A minibinder on an Apibacter esterase, one candidate at a time

The surface this binder covers is a mixed one. Several stretches of target helix present nonpolar and polar side chains next to each other, an exposed strand offers its backbone for pairing, and the loops between them carry aromatic and charged residues. The target is an esterase from Apibacter, and the sequence shown may be only one domain of it. The binder is a 92-residue minibinder whose helices and short strand lie across this surface. All structures here are computer predictions, and every outcome is calculated from the modelled interface, not measured in a laboratory.

Target sequence: MKKIYFLHGYQTSGKKFNCLQKFYHNFKEYKLICWEWNELMDIPKFLEEKAKILEEDKGDRIIMADSMGANLAWNLVNLFKDIPYVMTNPVFSSEQIKDQKRITSEIKEKIFSATSENILNKNIHLIISKNDEVLYPEYYKKVFNDSLRVLELNDIHAISHMDEYMPLIHQVITEAFAKLKH
Starting binder sequence: DDDDDDDDDDEEYYVLFAYYLAQFAKQQGIDDTPPFPADYDSSEEYEEAVMQFMIKYSSGRYSLDPPTPEEKREFRREYRARRAARDDDDDD

Predicted complex (target, then binder):
């Protein structure tokens, strides 16, 4: 059983998670587990609880994180440096967001203050929309060197054609599981 | 032992993936023929072959586009033709 722990984006409609569920319905060796969150909860406590789950889970698992969910996942990256991450349009910093008026001081302090700045994990896989209208899509180049594996999509922040890209996204996920160390 | 609905979903997946690998190989100038799904007995064997192909030839960054409706129809025809030819070749 291969487990994908999914962290959704800020105020998600659930469309990306639903697309993953539809695709993996036919792949019975995969289990999707959504780690639902919102900005009103105790984010550090939420992440501490998820870290305990990862410590107790001895099976095959990866973390998949979308947008702001990737910022939350960033706090776990160095604690579990052997767990692979697959990140779609990840937010690494508040300055990556084009419209700064969308980020209140409370959200900025509560969510982004939980982000780790030092990277020990070598198993991070990025999926980036080239036409992202919400984020500066090339910001990851300030975070990572040129050796990083990056799948670029000719799409917007929401990945509007995700159903058609699912074979590619699945390939990234299988590569992530192949690099999993126990 | 899979039911007919699972086979239909598998065909669409395989057609899309065959297209993406052909596009990848063409863009990267790869001489090897990429794995084609109709040539394999199971999805596990095909996915393993794809993973080995991507490990051997992957670059840091790559960008692939979905097929046009015409391209999808072309790959669907190729998939079905290879499946049919494989069934005919089972005779000893």
């Amino acid at each position: 059983m291969k487990k994908i722990y999914f962290l959704h984006g800020y105020q998600t409609s659930g469309k990306k998670f639903n697309c993953l569920q539809k695709f993996y319905h036919n792949f019975k060796e995969y289990k999707l587990i959504c780690w639902e969150w919102n900005e009103l909860m105790d984010i550090p406590k939420f992440l501490e609880e998820k870290a305990k789950i990862l410590e107790e889970d001895k099976g095959d698992r990866i973390i998949m994180a979308d947008s702001m969910g990737a910022n939350l996942a960033w706090n776990l990256v160095n604690l579990f440096k052997d767990i692979p991450y697959v990140m779609t349009n990840p937010v690494f910093s508040s300055e990556q967001i084009k419209d700064q008026k969308r980020i209140t001081s409370e959200i900025k302090e509560k969510i982004f203050s939980a982000t780790s700045e030092n990277i020990l994990n070598k198993n991070i896989h990025l999926i980036i929309s080239k036409n992202d209208e919400v984020l500066y899509p090339e910001y990851y180049k300030k975070v990572f060197n040129d050796s990083l594996r990056v799948l670029e999509l000719n799409d917007i922040h929401a990945i509007s054609h995700m159903d058609e890209y699912m074979p590619l996204i699945h390939q990234v996920i299988t590569e992530a599981f192949a690099k999993l160390k126990h | 032992d899979d039911d007919d609905d699972d086979d239909d979903d598998d065909e669409e997946y395989y057609v899309l993936f065959a297209y993406y690998l052909a596009q990848f190989a063409k863009q990267q100038g790869i001489d090897d023929t990429p794995p084609f799904p109709a040539d394999y007995d199971s999805s596990e064997e095909y996915e393993e072959a794809v993973m080995q192909f991507m490990i051997k030839y992957s670059s840091g960054r790559y960008s692939l586009d979905p097929p046009t409706p015409e391209e999808k129809r072309e790959f669907r025809r190729e998939y079905r033709a290879r499946r049919a030819a494989r069934d005919d070749d089972d005779d000893d």

On the target, the strand runs from Val150 to Leu153, with Leu151 and Glu152 at its center. The helical part includes Phe23, Tyr140, Lys141 and the long run from Glu164 to Ala178, and Phe27 and Glu29 sit in a loop. On the binder, helix 1 places Tyr13, Leu16, Phe17 and Tyr20 near Phe23, Pro167 and Leu168. Helix 2 brings Glu47 to His170 and Met51 to Ala178. Strand 1, from Arg61 to Leu64, runs beside the target strand, and Tyr62 pairs with it backbone to backbone. Each candidate below is compared with the reference, the best design so far. A candidate that improves on the reference replaces it; any other is set aside.

1. The first candidate is p.Tyr13His/p.Tyr20Trp, both on binder helix 1. In the reference, Tyr13 packs against target Phe23, Pro167 and His170, while Tyr20 packs on Leu168 and its side chain hydrogen-bonds to the backbone of Glu164. The pair is computed to be unfavorable, and the reference stays. His13 keeps Phe23 and Pro167 but loses His170. Trp20 keeps the hydrogen bond and adds Tyr165. The smaller ring at position 13 may give up useful packing, though the two replacements cannot be separated.

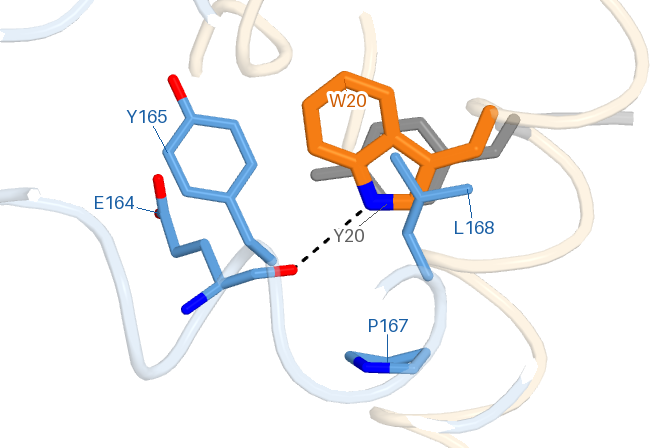
Close-up of p.Tyr20Trp near target Glu164, Tyr165, Pro167 and Leu168, with the old side chain gray, the new one orange and the target's residues blue. Dashes in these pictures mark polar contacts in a single prediction; the discussion ignores those that don't recur across predictions.

2. Next comes p.Asp9Leu/p.Arg61Gln. Asp9, on helix 1, only grazes target Asn26; Arg61, on strand 1, packs on Val150 with its positive charge close to that of Lys141. The candidate is computed to be neutral, so the reference is unchanged. Leu9 now rests on Phe27, and Gln61 hydrogen-bonds to Tyr140 and Glu152, but binder Ser63 loses its hydrogen bond to the backbone of Glu152. The gains and the loss may roughly cancel.

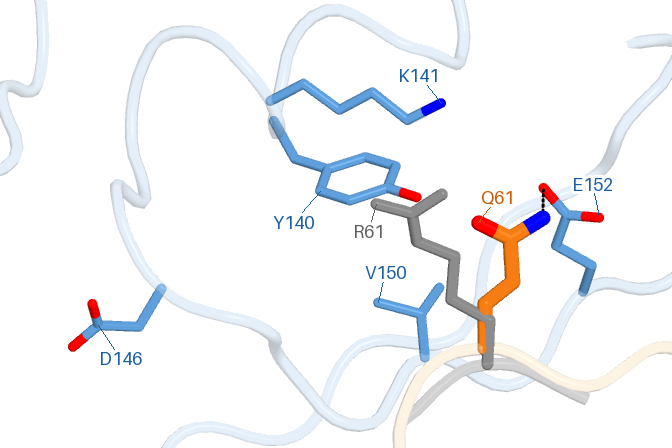
Close-up of p.Arg61Gln near target Tyr140, Lys141, Asp146, Val150 and Glu152.

3. This candidate is p.Leu16Met/p.Arg61Pro/p.Leu64Trp. Leu16 packs on target Pro167 from helix 1, Arg61 lies on Val150 near Lys141, and Leu64 covers Leu168 from strand 1. Together the three are computed to be strongly unfavorable, and the reference is kept. The model gives no dependable placement for the new side chains, so their contacts cannot be read. Proline fits poorly into most strands, which makes p.Arg61Pro a plausible contributor, but nothing here isolates it.

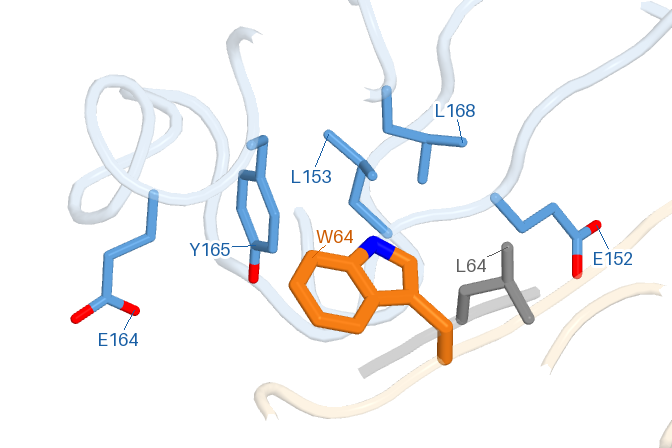
Close-up of p.Leu64Trp near target Glu152, Leu153, Glu164, Tyr165 and Leu168.

4. In p.Met51Phe/p.Arg61Met, Met51 starts out on helix 2 against target Ala178, and Arg61 again starts on Val150 beside Lys141. No real change is computed, and the reference remains. Phe51 reaches Glu175 as well as Ala178, and Met61 packs on both Val150 and Glu152, while Ser63 drops its hydrogen bond to Lys130. The added nonpolar contact may be offset by that lost polar one.

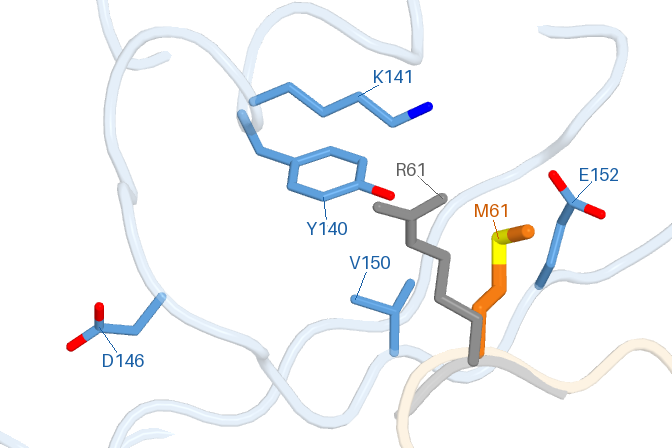
Close-up of p.Arg61Met near target Tyr140, Lys141, Asp146, Val150 and Glu152.

5. The candidate p.Leu16Phe/p.Tyr20Arg/p.Gly60Ala touches helix 1 twice and the loop before strand 1 once. Leu16 packs on target Pro167; Tyr20 covers Leu168 and hydrogen-bonds to the backbone of Glu164; Gly60 pairs with Val150, backbone to backbone. The combination is computed to be strongly unfavorable, leaving the reference in place. Again the predicted pose is too uncertain to yield contacts. Arginine would set a charge where tyrosine's ring met the nonpolar Leu168, a possible cost, but the share of each replacement is unknown.

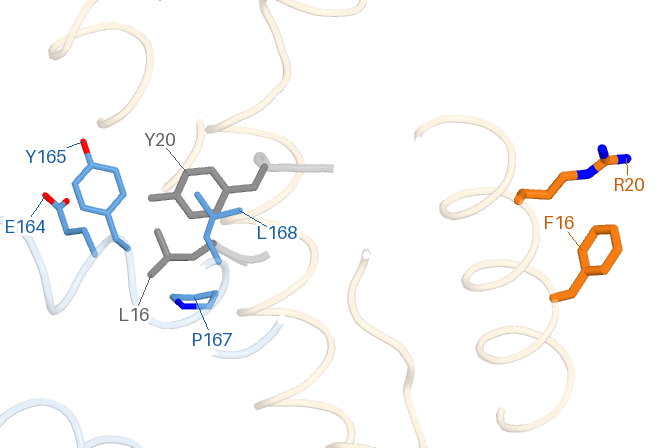
Close-up of p.Tyr20Arg and p.Leu16Phe, laid onto the earlier design's pose, near target Glu164, Tyr165, Pro167 and Leu168.

6. Two neighbors on strand 1 change in p.Arg61Glu/p.Ser63Glu. Arg61 packs on target Val150 near Lys141, and Ser63 packs on Glu152 while hydrogen-bonding to its backbone and to Lys130. The change is computed to be unfavorable, and the reference holds. Each new glutamate finds a positive partner: Glu61 forms a salt bridge with Lys141 and a hydrogen bond with Tyr140, and Glu63 forms a salt bridge with Lys130. Yet both also bring negative charge close to Glu152, and that repulsion may outweigh the gains.

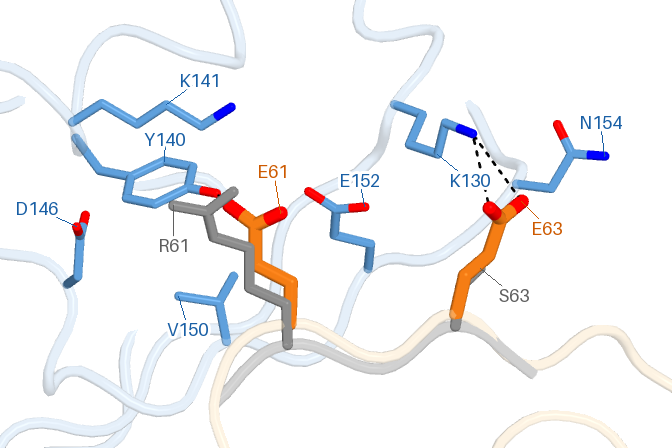
Close-up of p.Arg61Glu and p.Ser63Glu near target Lys130, Tyr140, Lys141, Asp146, Val150, Glu152 and Asn154.

7. Next is p.Phe17Tyr/p.Ser58Leu/p.Ser63Asn. Phe17 packs on target Pro167 and Gln171, Ser58 hydrogen-bonds to Arg149 from a loop, and Ser63 contacts Lys130 and Glu152 as before. The effect is computed to be neutral, and the reference does not move. Tyr17 keeps both of its neighbors. Leu58 packs on Arg149, with a hydrogen bond now made by the binder's backbone. Asn63 gives up Lys130 but gains Asn154 and keeps the bond to the backbone of Glu152. One polar partner seems to be traded for another.

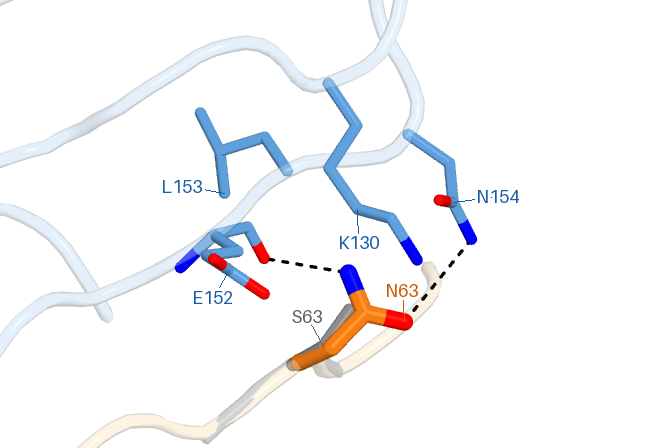
Close-up of p.Ser63Asn near target Lys130, Glu152, Leu153 and Asn154.

8. In p.Asp9Glu/p.Tyr20Phe, Asp9 makes only slight contact with target Asn26, whereas Tyr20 packs on Leu168 and hydrogen-bonds to the backbone of Glu164. Computed to be unfavorable, the candidate is set aside. Glu9 stays as marginal as Asp9 was. Phe20 packs on Glu164 and Leu168 but, without a hydroxyl, cannot make the hydrogen bond. That loss is a reasonable suspect in this setting.

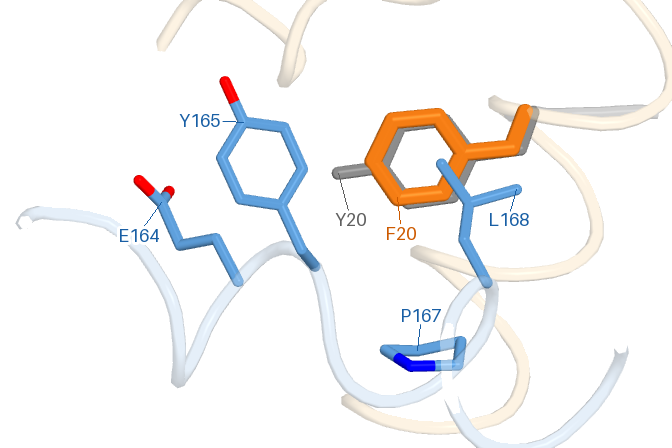
Close-up of p.Tyr20Phe near target Glu164, Tyr165, Pro167 and Leu168.

9. The candidate p.Met54Tyr/p.Gly60Trp/p.Leu64Ile spans helix 2, the loop and strand 1. Met54 lightly meets target Gln171 and Glu175, Gly60 pairs with the backbone of Val150, and Leu64 packs on Leu168. The set is computed to be strongly unfavorable, so the reference carries on. No reliable new contacts emerge from the model. Tryptophan is far bulkier than glycine and may not fit beside the target strand, but the three replacements came together.

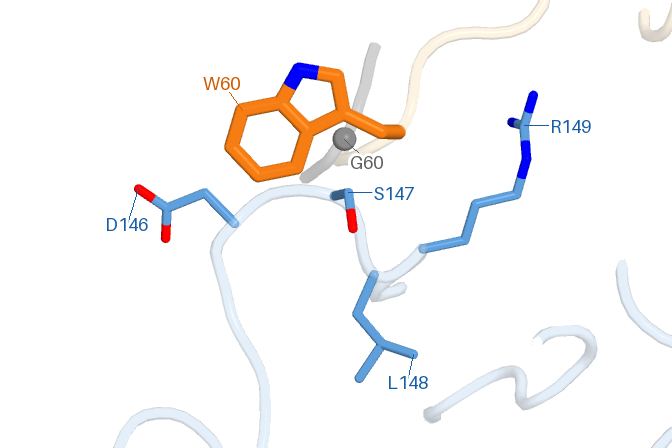
Close-up of p.Gly60Trp near target Asp146, Ser147, Leu148 and Arg149.

10. Now p.Asp6Glu/p.Phe17Trp. Asp6, in a loop near the start of the chain, just reaches target Asn26; Phe17 packs on Pro167 and Gln171. This candidate is computed to be favorable and becomes the reference. Glu6 has no lasting contact with the target, while Trp17 holds Pro167 and Gln171 and adds His170. The larger aromatic surface probably helps, although p.Asp6Glu was not tested apart from it.

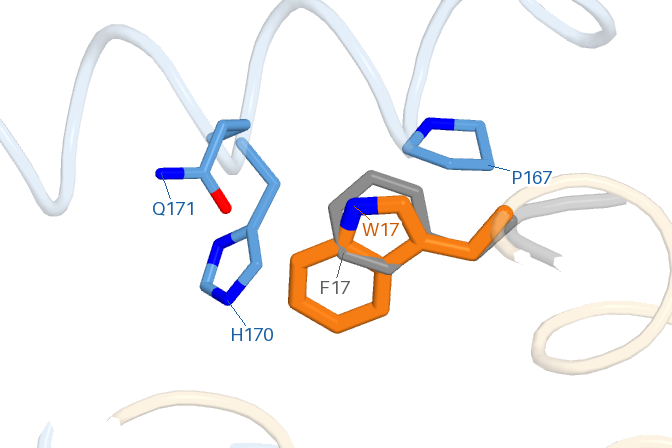
Close-up of p.Phe17Trp near target Pro167, His170 and Gln171.

11. The pair p.Tyr13Asp/p.Glu47Ser follows. In the new reference, Tyr13 packs on target Phe23 and Pro167, and Glu47, on helix 2, hydrogen-bonds to His170. The replacements are computed to be favorable and are carried forward. Asp13 touches only Phe23, and Ser47 keeps the bond to His170. Elsewhere, Ser43 now meets Phe27 and Met51 adds Thr174 and Glu175, while Trp17 loses Gln171 and Pro66 loses Glu164. The direct contacts at position 13 shrink, so they do not explain the gain; the broader helix 2 packing may.

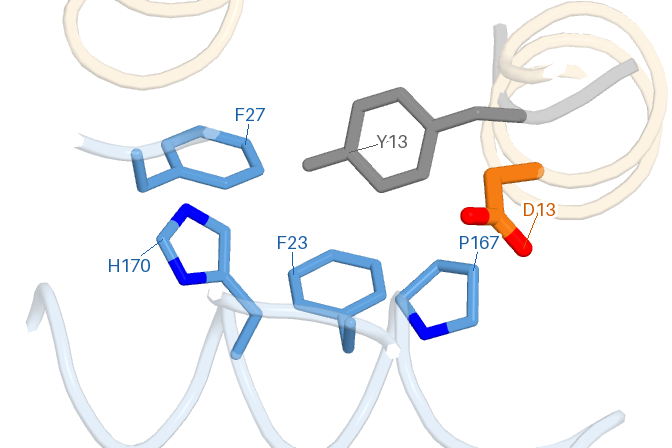
Close-up of p.Tyr13Asp near target Phe23, Phe27, Pro167 and His170.

12. Three residues change in p.Ser43Leu/p.Met51Leu/p.Leu64Met. Ser43 packs on target Phe27, Met51 on Thr174, Glu175 and Ala178, and Leu64 on Leu168. The trio is computed to be favorable and becomes the reference. Leu43 and Leu51 keep the same neighbors. Met64 adds Leu151 and a backbone pairing with Glu152, Tyr20 now also packs on Glu164, and Ser63 bonds to Glu152 itself, giving up Lys130. Methionine's long, flexible nonpolar chain may suit the space between Leu151 and Leu168, but the credit is shared.

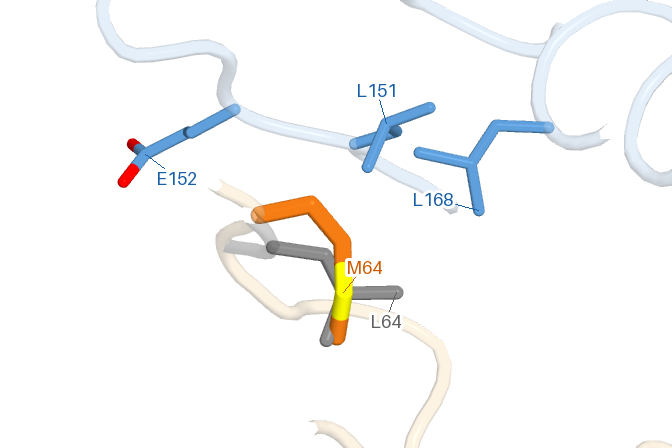
Close-up of p.Leu64Met near target Leu151, Glu152 and Leu168.

13. The candidate p.Tyr20Phe/p.Phe24Tyr returns to helix 1. Tyr20 packs on target Glu164 and Leu168 and hydrogen-bonds to the backbone of Glu164; Phe24 has no steady contact. The result is computed to be neutral, and the reference stands. Phe20 loses the hydrogen bond but adds Tyr165, and Tyr24 remains off the target. The extra aromatic packing may compensate for the lost bond here.

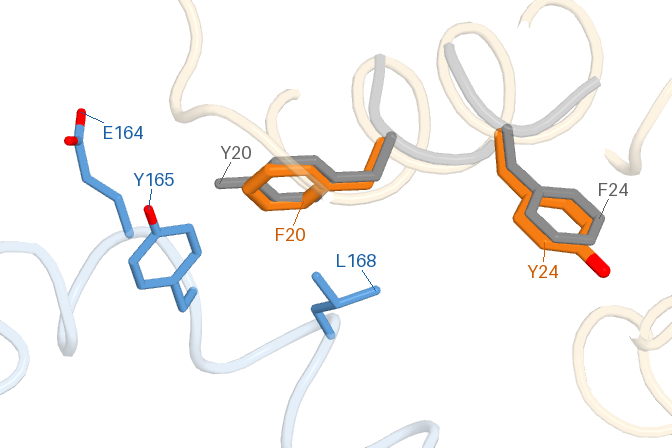
Close-up of p.Tyr20Phe and p.Phe24Tyr near target Glu164, Tyr165 and Leu168.

14. In p.Phe24Tyr/p.Gly60Lys, Phe24 is again clear of the target, and Gly60 pairs with target Val150 through its backbone. The computed effect is neutral, and the reference is retained. Lys60 keeps the pairing and lays its side chain on His182. A long, flexible side chain can apparently be accommodated here, though the added contact brings no predicted gain.

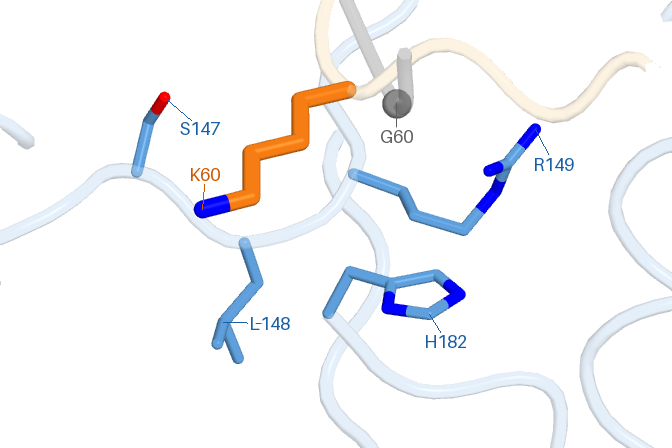
Close-up of p.Gly60Lys near target Ser147, Leu148, Arg149 and His182.

15. All three changes in p.Leu43Phe/p.Glu44Arg/p.Leu51Pro fall on helix 2. Leu43 packs on target Phe27, Glu44 lies loosely by Phe27 and Glu29, and Leu51 packs on Thr174, Glu175 and Ala178. The candidate is computed to be strongly unfavorable and is dropped. Phe43 keeps Phe27 and Arg44 gains a salt bridge with Glu29, but Pro51 retains only Thr174. Asp13, Tyr20 and Ser47 also lose contacts with Phe23, the backbone of Glu164 and His170, respectively. Proline commonly disrupts helices, which may account for losses this widespread.

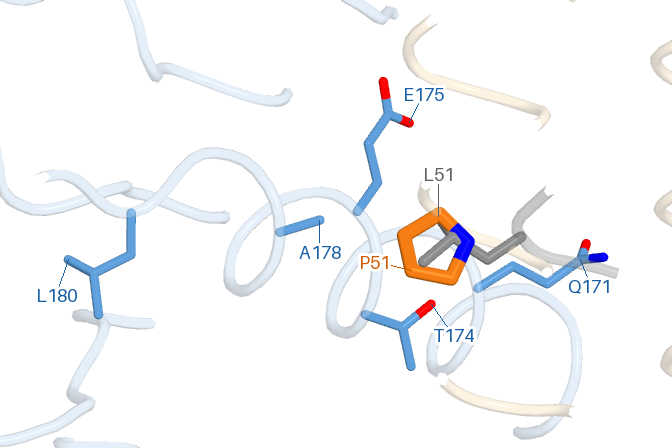
Close-up of p.Leu51Pro near target Gln171, Thr174, Glu175, Ala178 and Leu180.

16. The same helix 2 position changes in p.Leu51Asn/p.Ser59Gln. Leu51 packs on target Thr174, Glu175 and Ala178, and Ser59, in the loop, is at the edge of His182. The pair is computed to be strongly unfavorable, so the reference is untouched. Asn51 makes only faint contact with its three former neighbors, and Gln59 shifts to equally faint contact with Arg149. A polar side chain is a poor substitute for leucine's nonpolar packing, the likelier source of the loss.

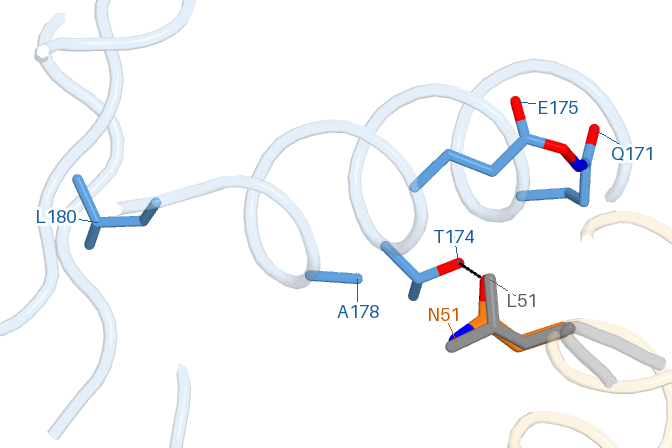
Close-up of p.Leu51Asn near target Gln171, Thr174, Glu175, Ala178 and Leu180.

17. In p.Glu12Arg/p.Glu44Asp, Glu12 on helix 1 has no steady contact, and Glu44 on helix 2 sits loosely by target Phe27 and Glu29. The candidate is computed to be neutral, and the reference is kept. Arg12 forms salt bridges with Asp163 and Glu164 but comes close to the like charge of Lys22. Asp44 packs on Phe27, still near the negative Glu29. Attraction and repulsion may largely balance.

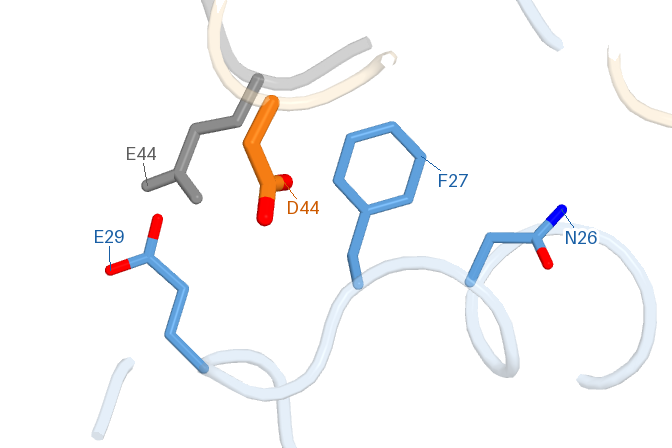
Close-up of p.Glu44Asp near target Asn26, Phe27 and Glu29.

The overall best design is therefore the one reached with p.Ser43Leu/p.Met51Leu/p.Leu64Met, which also carries p.Asp6Glu, p.Tyr13Asp, p.Phe17Trp and p.Glu47Ser. Its predicted interface is confident, and its computed advantage over the starting design is large.

Final binder sequence: DDDDDEDDDDEEDYVLWAYYLAQFAKQQGIDDTPPFPADYDSLEEYSEAVLQFMIKYSSGRYSMDPPTPEEKREFRREYRARRAARDDDDDD

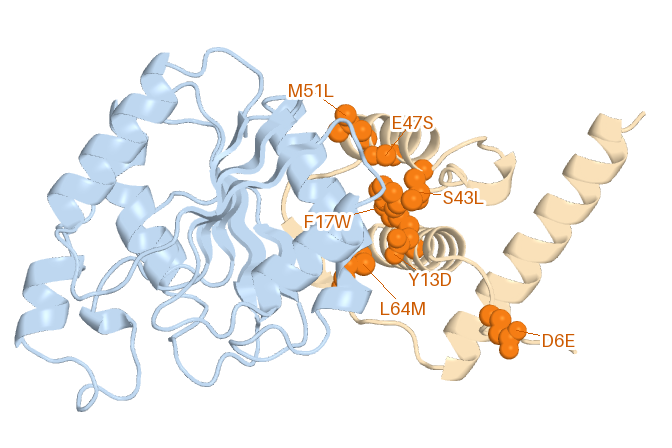
The whole final complex, with the target pale blue, the binder pale orange and the side chains that differ from the start shown as orange spheres.

What does this target want from a binder? The predictions favor a nonpolar side chain at position 51, facing Thr174, Glu175 and Ala178: methionine, phenylalanine and leucine are all tolerated or better, while the candidates with proline or asparagine fare much worse. At position 17, a broad aromatic suits Pro167 and His170; tryptophan is in a favorable pair, and tyrosine in a neutral set. Position 20 favors an aromatic against Leu168. Tyrosine adds a hydrogen bond to the backbone of Glu164, but phenylalanine's cost depends on the surrounding design, tryptophan appears only in an unfavorable pair, and arginine only in a strongly unfavorable set.

Along the target strand, the binder should keep its backbone pairing with Val150 and Glu152. Methionine at position 64 belongs to a favorable set, whereas tryptophan and isoleucine appear only in poor ones. Position 61 accepts arginine, glutamine or methionine, and position 63 a small polar residue; extra negative charge at both, next to Glu152, is best avoided. Position 60 tolerates lysine as well as glycine, so a side chain there is not ruled out, though alanine and tryptophan occur only in failing sets.

On helix 2, serine at position 47 is enough to hold His170, and leucine at position 43 suits Phe27. Aspartate at position 13 belongs to a favorable pair for reasons its own contacts do not show. Because every candidate combined replacements, these are preferences to test one at a time, and whether any of these designs binds remains unknown.